# Mutational analysis of an antibody Fv against a Flavobacteriaceae lipocalin-like protein

The target, a lipocalin-like protein from Flavobacteriaceae (possibly one domain of it), has this sequence: MKILGLNFFLGLTMAMAIQSCDNDDDGKGQENDITGQWHLYQRFDGDGIDPVDNGKTLTFTEENNFIDSFLPDCQGTFSMDNDTITIDMPCKDEPIQYVFSFEEMNLILVELPSTCDEGCYDIYKKK

The starting Fv is: VH: EVQLQQSGAELVRPGALVKLSCKASGFPVSSKAVHWVKQRPEQGLEWIGWIIPLFGMTIYDPRFRGKASITADTSSNTAYLQLSSLTSEDAAVYYCATSDSIFVPILKYWGQGTTLTVSA VL: DIQMTQSPSSLFASLGGKVTITCKASQDVDNYIAWFQHKPGKGPRLLIHYANTLAPGIPSRFSGSGSGRDYSFSISNLEPEDIATYYCLQLKYRSTFGGGTKLEIK

Backbone model:
């Protein structure tokens, strides 16, 4: 049986996240470092946090390029100011803004303005 | 070293409004979910809601919508619970609580509680 | 709206004994449940989180188990300091406390 990363990662990731407080490479090395690939695996929808099946991957490069795996033909650029990421994509009429937070191996993104009635946020795991 | 210090006891009249405070130390209030909980001796504990100030996000139990308003002031590192149109059913001890993580809502740290008395 | 049905509402037990308290959720809460001890004049104290994980500094005579909708909490080797009211709390959704269990030790 092949381990499907997202579905198994949800259960294993929660357990490993609790146990990963002993990680010597430290989740603290990931704080404030957006560079890399981030896989969407959980979403808060105003009621609770649920797993995301087949979530997208966001890539932030050292050259300030931005790639959304669901929009492969629309590479953009990003900038960061305090707790906000602004993303310019050629396929979008206006820049996309996120408030972001790091916690251990997770990146939380909150789109501005909210796309949900009571607020929502997406939880990404570093890959 | 995480501590939550709540404001002192309140005695208020029915129909009035009160604002209870929860001052955080050892962490920025903006970076955590701050929860509010109501305790009445015969009714046990009731969850009111939480705020994550960084996200500008506040969530309530439906039974407290219109009764409770949760806010935070990052400059004073303080979360607030405002209760309106007070009745005898609002007389309770109110707690604030938070955790180490917004992903895992453990409610590890608790304030000492604020007693609210509503007298005719 | 998740209801948490906690049983029993009160218990009497002997020192050194064992008690078990249950919580049944109206929906699957996927182990997002915590257990708290509450004594008069103090804030609640976290004992167990994620169904079966001891909080830091909590003795191993406290334990939790269960899955889905059905969860249990036990205290073995009962001590006088265990006189308190105990609550479950689901954290999967908008949080909901169980009704509480008042523990007396004789």
């Amino acid at each position: 049986m092949k381990i499907l990363g997202l579905n198994f990662f949800l259960g294993l990731t929660m357990a490993m996240a609790i146990q990963s407080c002993d990680n010597d490479d430290d989740g603290k090395g990931q704080e404030n470092d957006i560079t890399g690939q981030w896989h969407l695996y959980q979403r808060f929808d105003g009621d609770g946090i649920d797993p995301v099946d087949n979530g997208k991957t966001l890539t932030f490069t050292e050259e300030n390029n931005f790639i959304d795996s669901f929009l492969p033909d629309c590479q953009g650029t990003f900038s960061m100011d305090n707790d906000t990421i602004t993303i310019d994509m050629p396929c979008k009429d206006e820049p996309i803004q996120y408030v972001f937070s790091f916690e251990e191996m997770n990146l939380i993104l909150v789109e501005l303005p909210s796309t949900c009635d009571e607020g929502c946020y997406d939880i990404y795991k570093k890959k | 070293e995480v501590q939550l210090q709540q404001s002192g006891a309140e005695l208020v009249r029915p129909g009035a409004l009160v604002k209870l405070s929860c001052k955080a130390s050892g962490f920025p209030v903006s970076s955590k979910a701050v929860h509010w909980v109501k305790q009445r001796p015969e009714q046990g504990l009731e969850w009111i809601g939480w705020i994550i100030p960084l996200f500008g996000m506040t969530i309530y139990d439906p039974r407290f919508r219109g009764k409770a308003s949760i806010t935070a002031d990052t400059s004073s590192n303080t979360a607030y619970l405002q209760l309106s149109s007070l009745t005898s059913e609002d007389a309770a001890v109110y707690y604030c609580a938070t955790s180490d993580s917004i992903f895992v809502p453990i409610l590890k740290y608790w304030g000492q509680g604020t007693t609210l008395t509503v007298s005719a | 709206d998740i209801q948490m049905t906690q049983s029993p509402s009160s218990l009497f037990a002997s020192l050194g004994g064992k008690v078990t308290i249950t919580c049944k959720a109206s929906q699957d809460v996927d182990n997002y449940i915590a257990w708290f001890q509450h004594k008069p004049g103090k804030g609640p104290r976290l004992l167990i989180h994620y169904a079966n994980t001891l909080a830091p500094g909590i003795p191993s005579r406290f334990s939790g188990s269960g899955s889905g909708r059905d969860y249990s909490f036990s205290i073995s080797n009962l001590e006088p300091e265990d006189i308190a009211t105990y609550y479950c709390l689901q954290l999967k959704y908008r949080s909901t406390f169980g009704g509480g269990t008042k523990l007396e030790i004789k």

Numbering is sequential along each chain. Binder residues are marked VH or VL, and all others belong to the target.

The site combines a largely hydrophobic strand surface (F44, V99, I108, V110, Y121, I123) with acidic residues, including D47, D50, D83, E103 and E118. CDR-H2 and CDR-H3 cover the strands, while CDR-L3 meets the target's G46–D50 segment.

All structures and binding changes are computed by a model, and none is measured. Each trial is compared with the baseline, the best design up to that point.

## Trial 1: VH M57W and VL R94K

VH M57 lies against F44 and G119–Y121, while VL R94 hydrogen-bonds to the G46 and D47 backbone and forms a salt bridge with E118. The mutations are expected to leave the complex about as stable, and neither is kept. In a shifted pose, the tryptophan reaches V110 and C116–C120, and the lysine pairs with D47. These gains may offset lost contacts, including those of VH F55 with I108 and Y121.

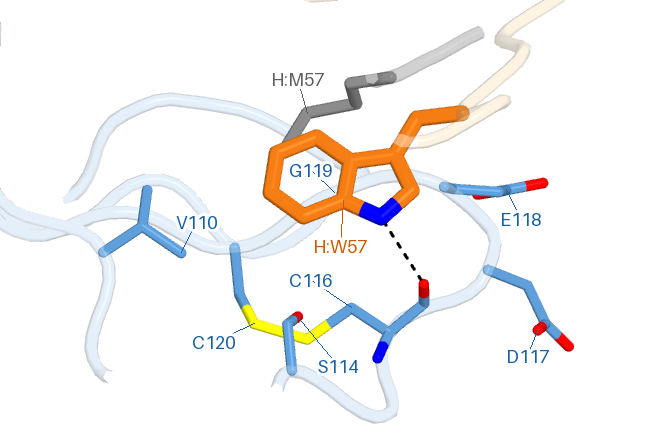
VH M57W near target V110 and C116–C120, with the old side chain gray, the new one orange and target residues blue. The close-ups each come from a single predicted structure, whose polar contacts are dashed; the description keeps to bonds found in a majority of the models.

## Trial 2: VH A33L, S101T and I102L

VH A33 has no steady target contact, VH S101 hydrogen-bonds to E103, and VH I102 meets E103 through its backbone and I108 through its side chain. The variant gives roughly equivalent predicted binding, so the baseline stands. VH L33 remains uninvolved, VH T101 only grazes E103, and VH L102 retains its predecessor's partners while adding a backbone bond to Y121. The CDR-H3 mutations are probably too conservative to matter much.

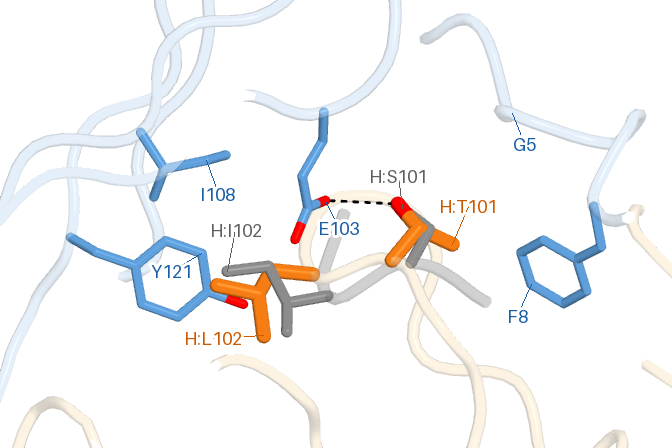
VH I102L and S101T near target E103, I108 and Y121, with the old binder superposed on the new pose.

## Trial 3: VH L54V, VH F55I and VL Y93Q

VH L54 touches D83 and V99, VH F55 spans V99, S101, I108, V110 and Y121, and VL Y93 brushes D47 and G48. Predicted binding deteriorates sharply, and the variant is discarded. No reliable pose emerges, so contacts cannot explain the loss. The smaller, β-branched CDR-H2 residues may cover the strands poorly.

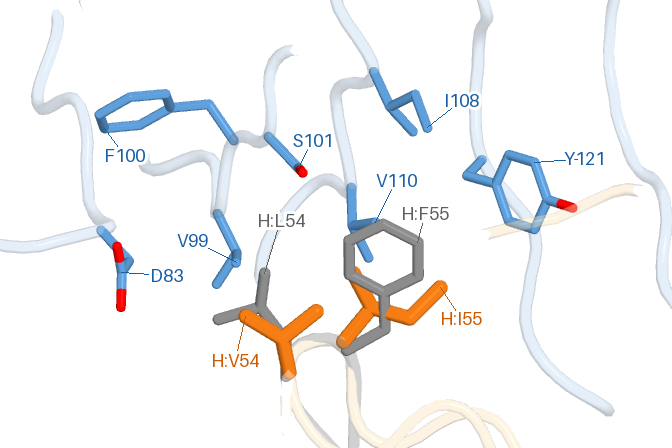
VH F55I and L54V near target D83, V99 and Y121, with the variant superposed on the earlier pose.

## Trial 4: VH L54R, VH P105L and VL Y93F

The leucine at VH 54 contacts D83 and V99, VH P105 has no steady partner, and VL Y93 sits at the margin of D47 and G48. The mutations are expected to weaken the complex and are dropped. VH R54 forms a salt bridge with D83, but the binder moves and VH M57 leaves F44. The other new residues make only glancing contact. An exposed ion pair may be poor compensation for lost hydrophobic packing.

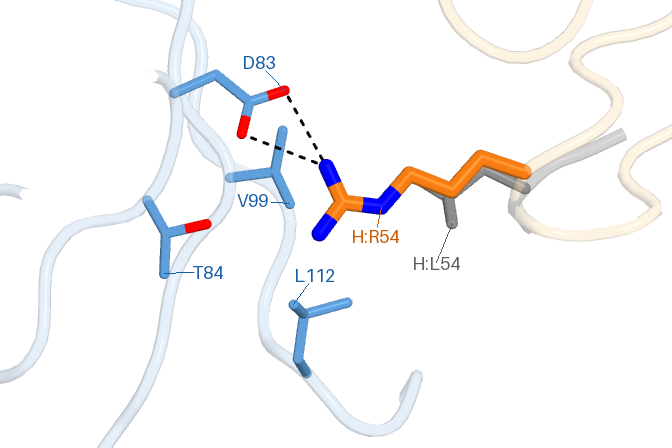
VH L54R near target D83 and V99, with the old binder superposed on the new pose.

## Trial 5: VL Y93R

VL Y93, which only skims D47 and G48, is mutated alone. Arginine produces tighter predicted binding and enters the baseline. It rests against D47 and forms a salt bridge with D50. A long, positive side chain evidently suits this acidic segment better than a neutral ring.

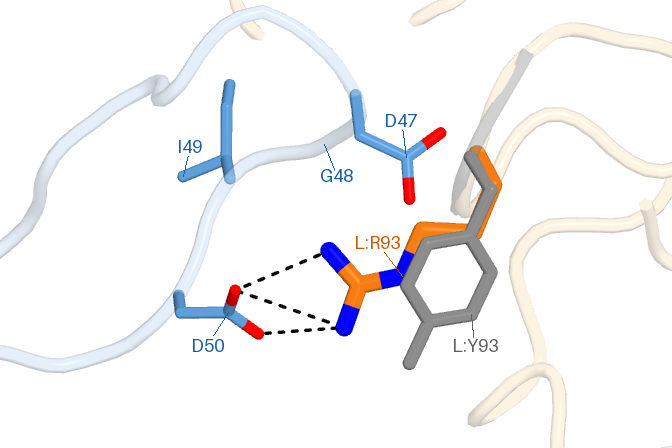
VL Y93R beside target D47–D50.

## Trial 6: VH L54F and I59L

VH L54 borders D83 and V99, and VH I59 touches F44 and G46. Modelled binding declines, and neither mutation is retained. VH F54 extends to target S101, but the pose changes, VH L59 lacks the G46 contact, and VH F55 loses Y121. The added bulk may displace CDR-H2.

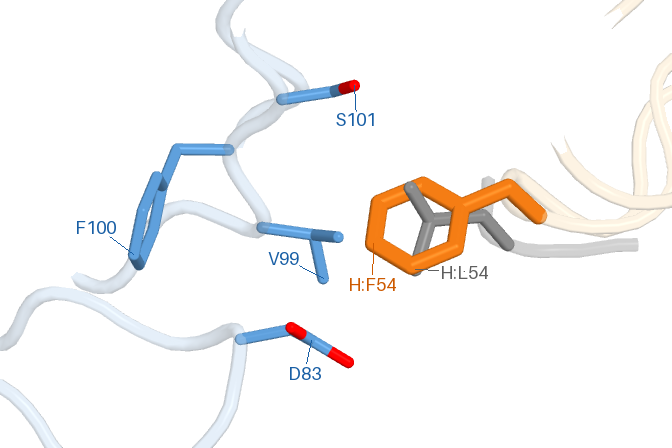
VH L54F near target D83 and V99–S101.

## Trial 7: VL N52Y, K92D and R94H

VL N52 has no steady contact, VL K92 lightly touches D47–D50, and VL R94 links G46, D47 and E118. The set is expected to weaken the complex greatly and is rejected. VL Y52 stays uninvolved, VL D92 and H94 make only faint contact, and even the unchanged VL R93 loses its bridge to D50. The likely cause is reduced positive charge, with a carboxylate now facing an acidic loop.

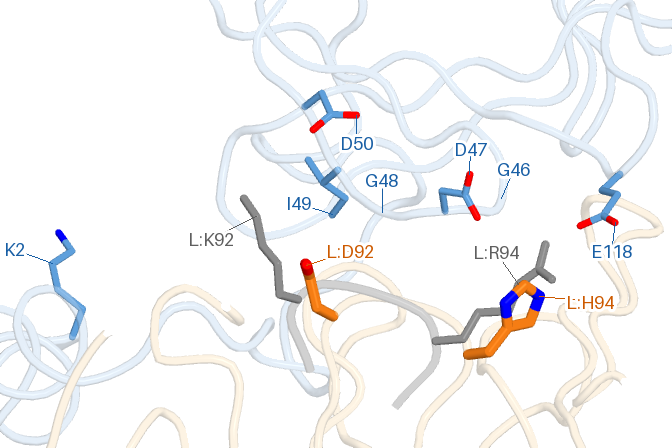
VL R94H and K92D near target G46–D50 and E118.

## Trial 8: VH F55I, VH F103L and VL R93K

VH F55 covers the strand surface, VH F103 touches E103, N106, I108 and I123, and VL R93 pairs with D50. The variant shows much looser predicted binding and is set aside. In the altered pose, VH L103 keeps the same partners and VL K93 bridges D47 and D50, but VH I55 retains only V110 and Y121. Loss of the ring at VH 55 is thus the leading suspect, although it is not tested alone.

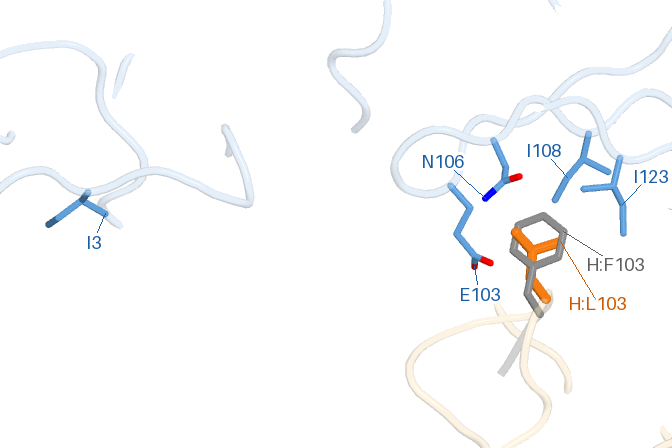
VH F103L near target E103, N106, I108 and I123.

## Trial 9: VH S101T

VH S101 hydrogen-bonds to E103. With threonine, predicted binding holds about steady, and serine remains. Simple packing against E103 replaces the hydrogen bond, suggesting that the bond contributes little.

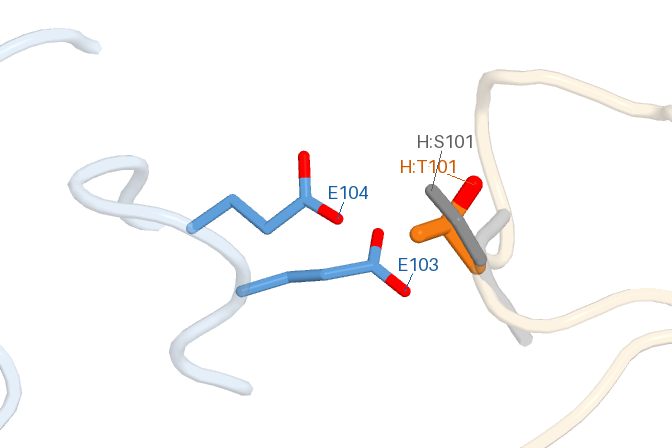
VH S101T beside target E103 and E104.

## Trial 10: VH F55L, VH F103Y and VL Y50I

VH F55 and F103 lie on the strands, while VL Y50 touches M1 and hydrogen-bonds to the K2 backbone in this baseline. The mutations are expected to destabilize the complex severely and are not adopted. Without a trustworthy pose the cause is unresolved, though an aliphatic residue at VH 55 again accompanies a large loss.

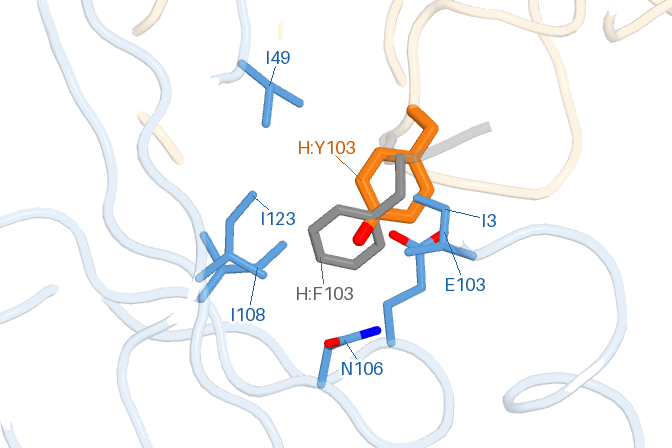
VH F103Y near target E103, N106, I108 and I123, with the variant superposed on the earlier pose.

## Trial 11: VH L54R and VL R93F

VH L54 contacts D83 and V99, and VL R93 engages D47 and D50. The pair produces far looser predicted binding, leaving the baseline in place. VH R54 again bridges D83, but the binder shifts and VH F55 loses target S101, I108 and Y121. VL F93 touches only G48. Disturbed CDR-H2 packing and the missing D50 bridge probably both contribute.

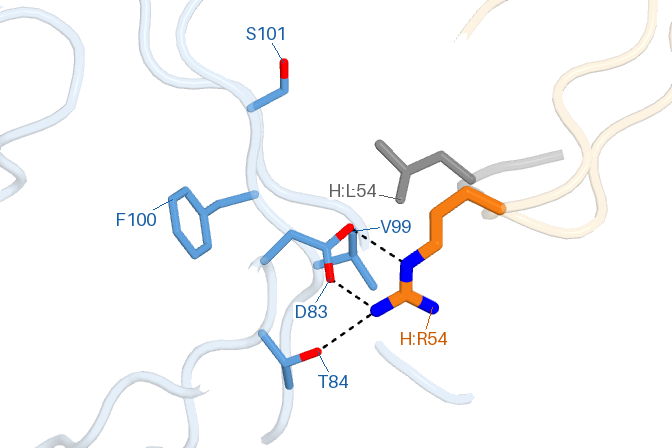
VH L54R near target D83 and V99–S101.

## Trial 12: VH M57I and VL K92R

VH M57 touches F44 and G119–Y121, while VL K92 only loosely approaches D47–D50. Predicted binding improves, and both mutations are carried forward. VH I57 keeps just G119 and C120, whereas VL R92 hydrogen-bonds to the I49 backbone and forms a salt bridge with D50. The guanidinium group, able to donate several hydrogen bonds, is the more plausible source of the gain, but neither mutation is isolated.

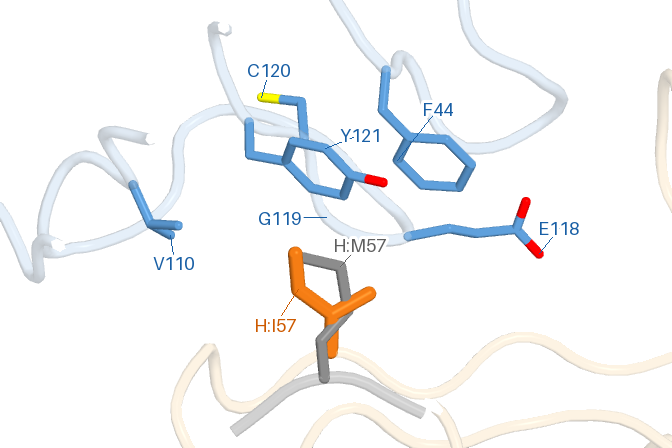
VH M57I near target F44 and E118–Y121.

## Trial 13: VH F103E and P105L

VH F103 now contacts F8, E103, N106, I108 and I123, and VH P105 has no steady partner. The mutations are expected to leave the complex essentially unchanged and are not kept. VH L105 finds no partner either. The new glutamate hydrogen-bonds to N106 and, through a backbone bond, to target E103, perhaps balancing the repulsion between the acids. This phenylalanine appears replaceable.

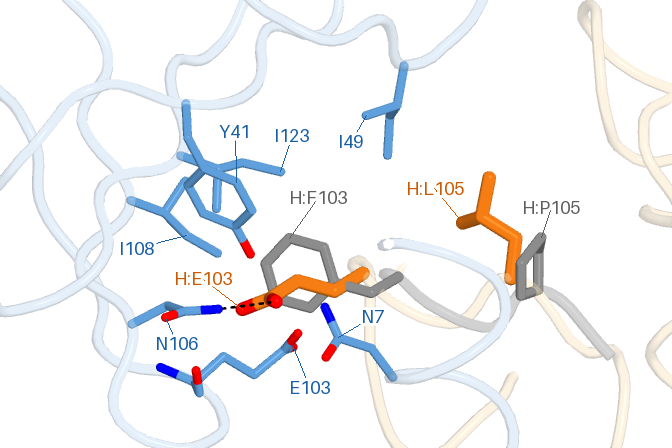
VH F103E and P105L near target E103, N106, I108 and I123.

## Trial 14: VH S101I, V104D and P105L

VH S101 hydrogen-bonds to E103, VH V104 touches F9, and VH P105 remains free of steady contact. The variant produces tighter predicted binding and becomes the baseline. In an adjusted pose, VH I101 makes a backbone hydrogen bond with E103 and lies against I108 and Y121, while VH I52 also reaches Y121. VH F103 leaves I108 and I123, and VH D100 approaches the like-charged E103. Since VH D104 only grazes L4 and VH L105 has no steady partner, the new hydrophobic packing may explain the gain, though those residues could act by reshaping the loop.

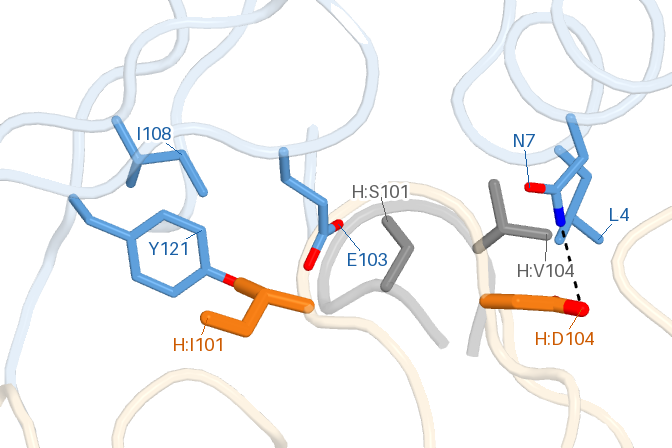
VH S101I and V104D near target L4, E103, I108 and Y121, with the old binder superposed on the new pose.

## The final design

The best design carries VH M57I, S101I, V104D and P105L with VL K92R and Y93R. Its interface is modelled with confidence, and it is predicted to bind far better than the starting Fv.

Its sequence is: VH: EVQLQQSGAELVRPGALVKLSCKASGFPVSSKAVHWVKQRPEQGLEWIGWIIPLFGITIYDPRFRGKASITADTSSNTAYLQLSSLTSEDAAVYYCATSDIIFDLILKYWGQGTTLTVSA VL: DIQMTQSPSSLFASLGGKVTITCKASQDVDNYIAWFQHKPGKGPRLLIHYANTLAPGIPSRFSGSGSGRDYSFSISNLEPEDIATYYCLQLRRRSTFGGGTKLEIK

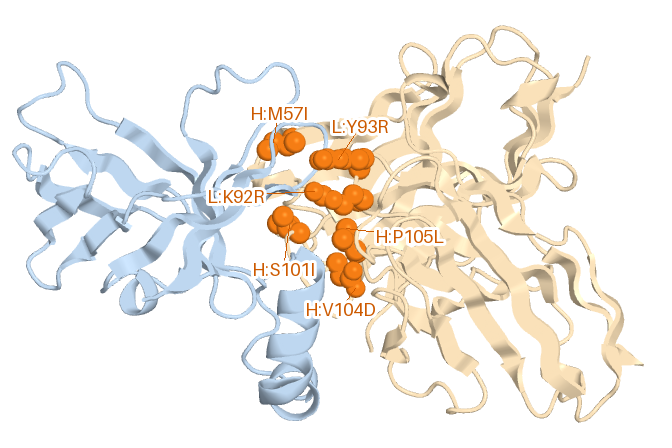
The final complex, with the target pale blue, the binder pale orange and side chains that differ from the start as orange spheres.

## What the target wants from a binder

The predictions favor hydrophobic cover of the strands, with phenylalanine at VH 55 across V99, V110 and Y121, leucine at VH 54 beside it, and VH W50 and I59 against F44. In CDR-H3, isoleucines at VH 101 and 102 suit I108 and its neighbors while making backbone bonds with E103. VH 57 and 103 appear more tolerant.

The acidic edge favors arginine: VL R92 and R93 pair with D50, and VL R94 and VH R65 with E118. VL Y93R is the only gain traced to a single mutation.

The predictions argue against aliphatic replacements for VH F55, against valine, phenylalanine or arginine at VH 54, and against removing positive charge from CDR-L3. Each of these warnings rests on variants with several mutations, so individual effects remain inferences.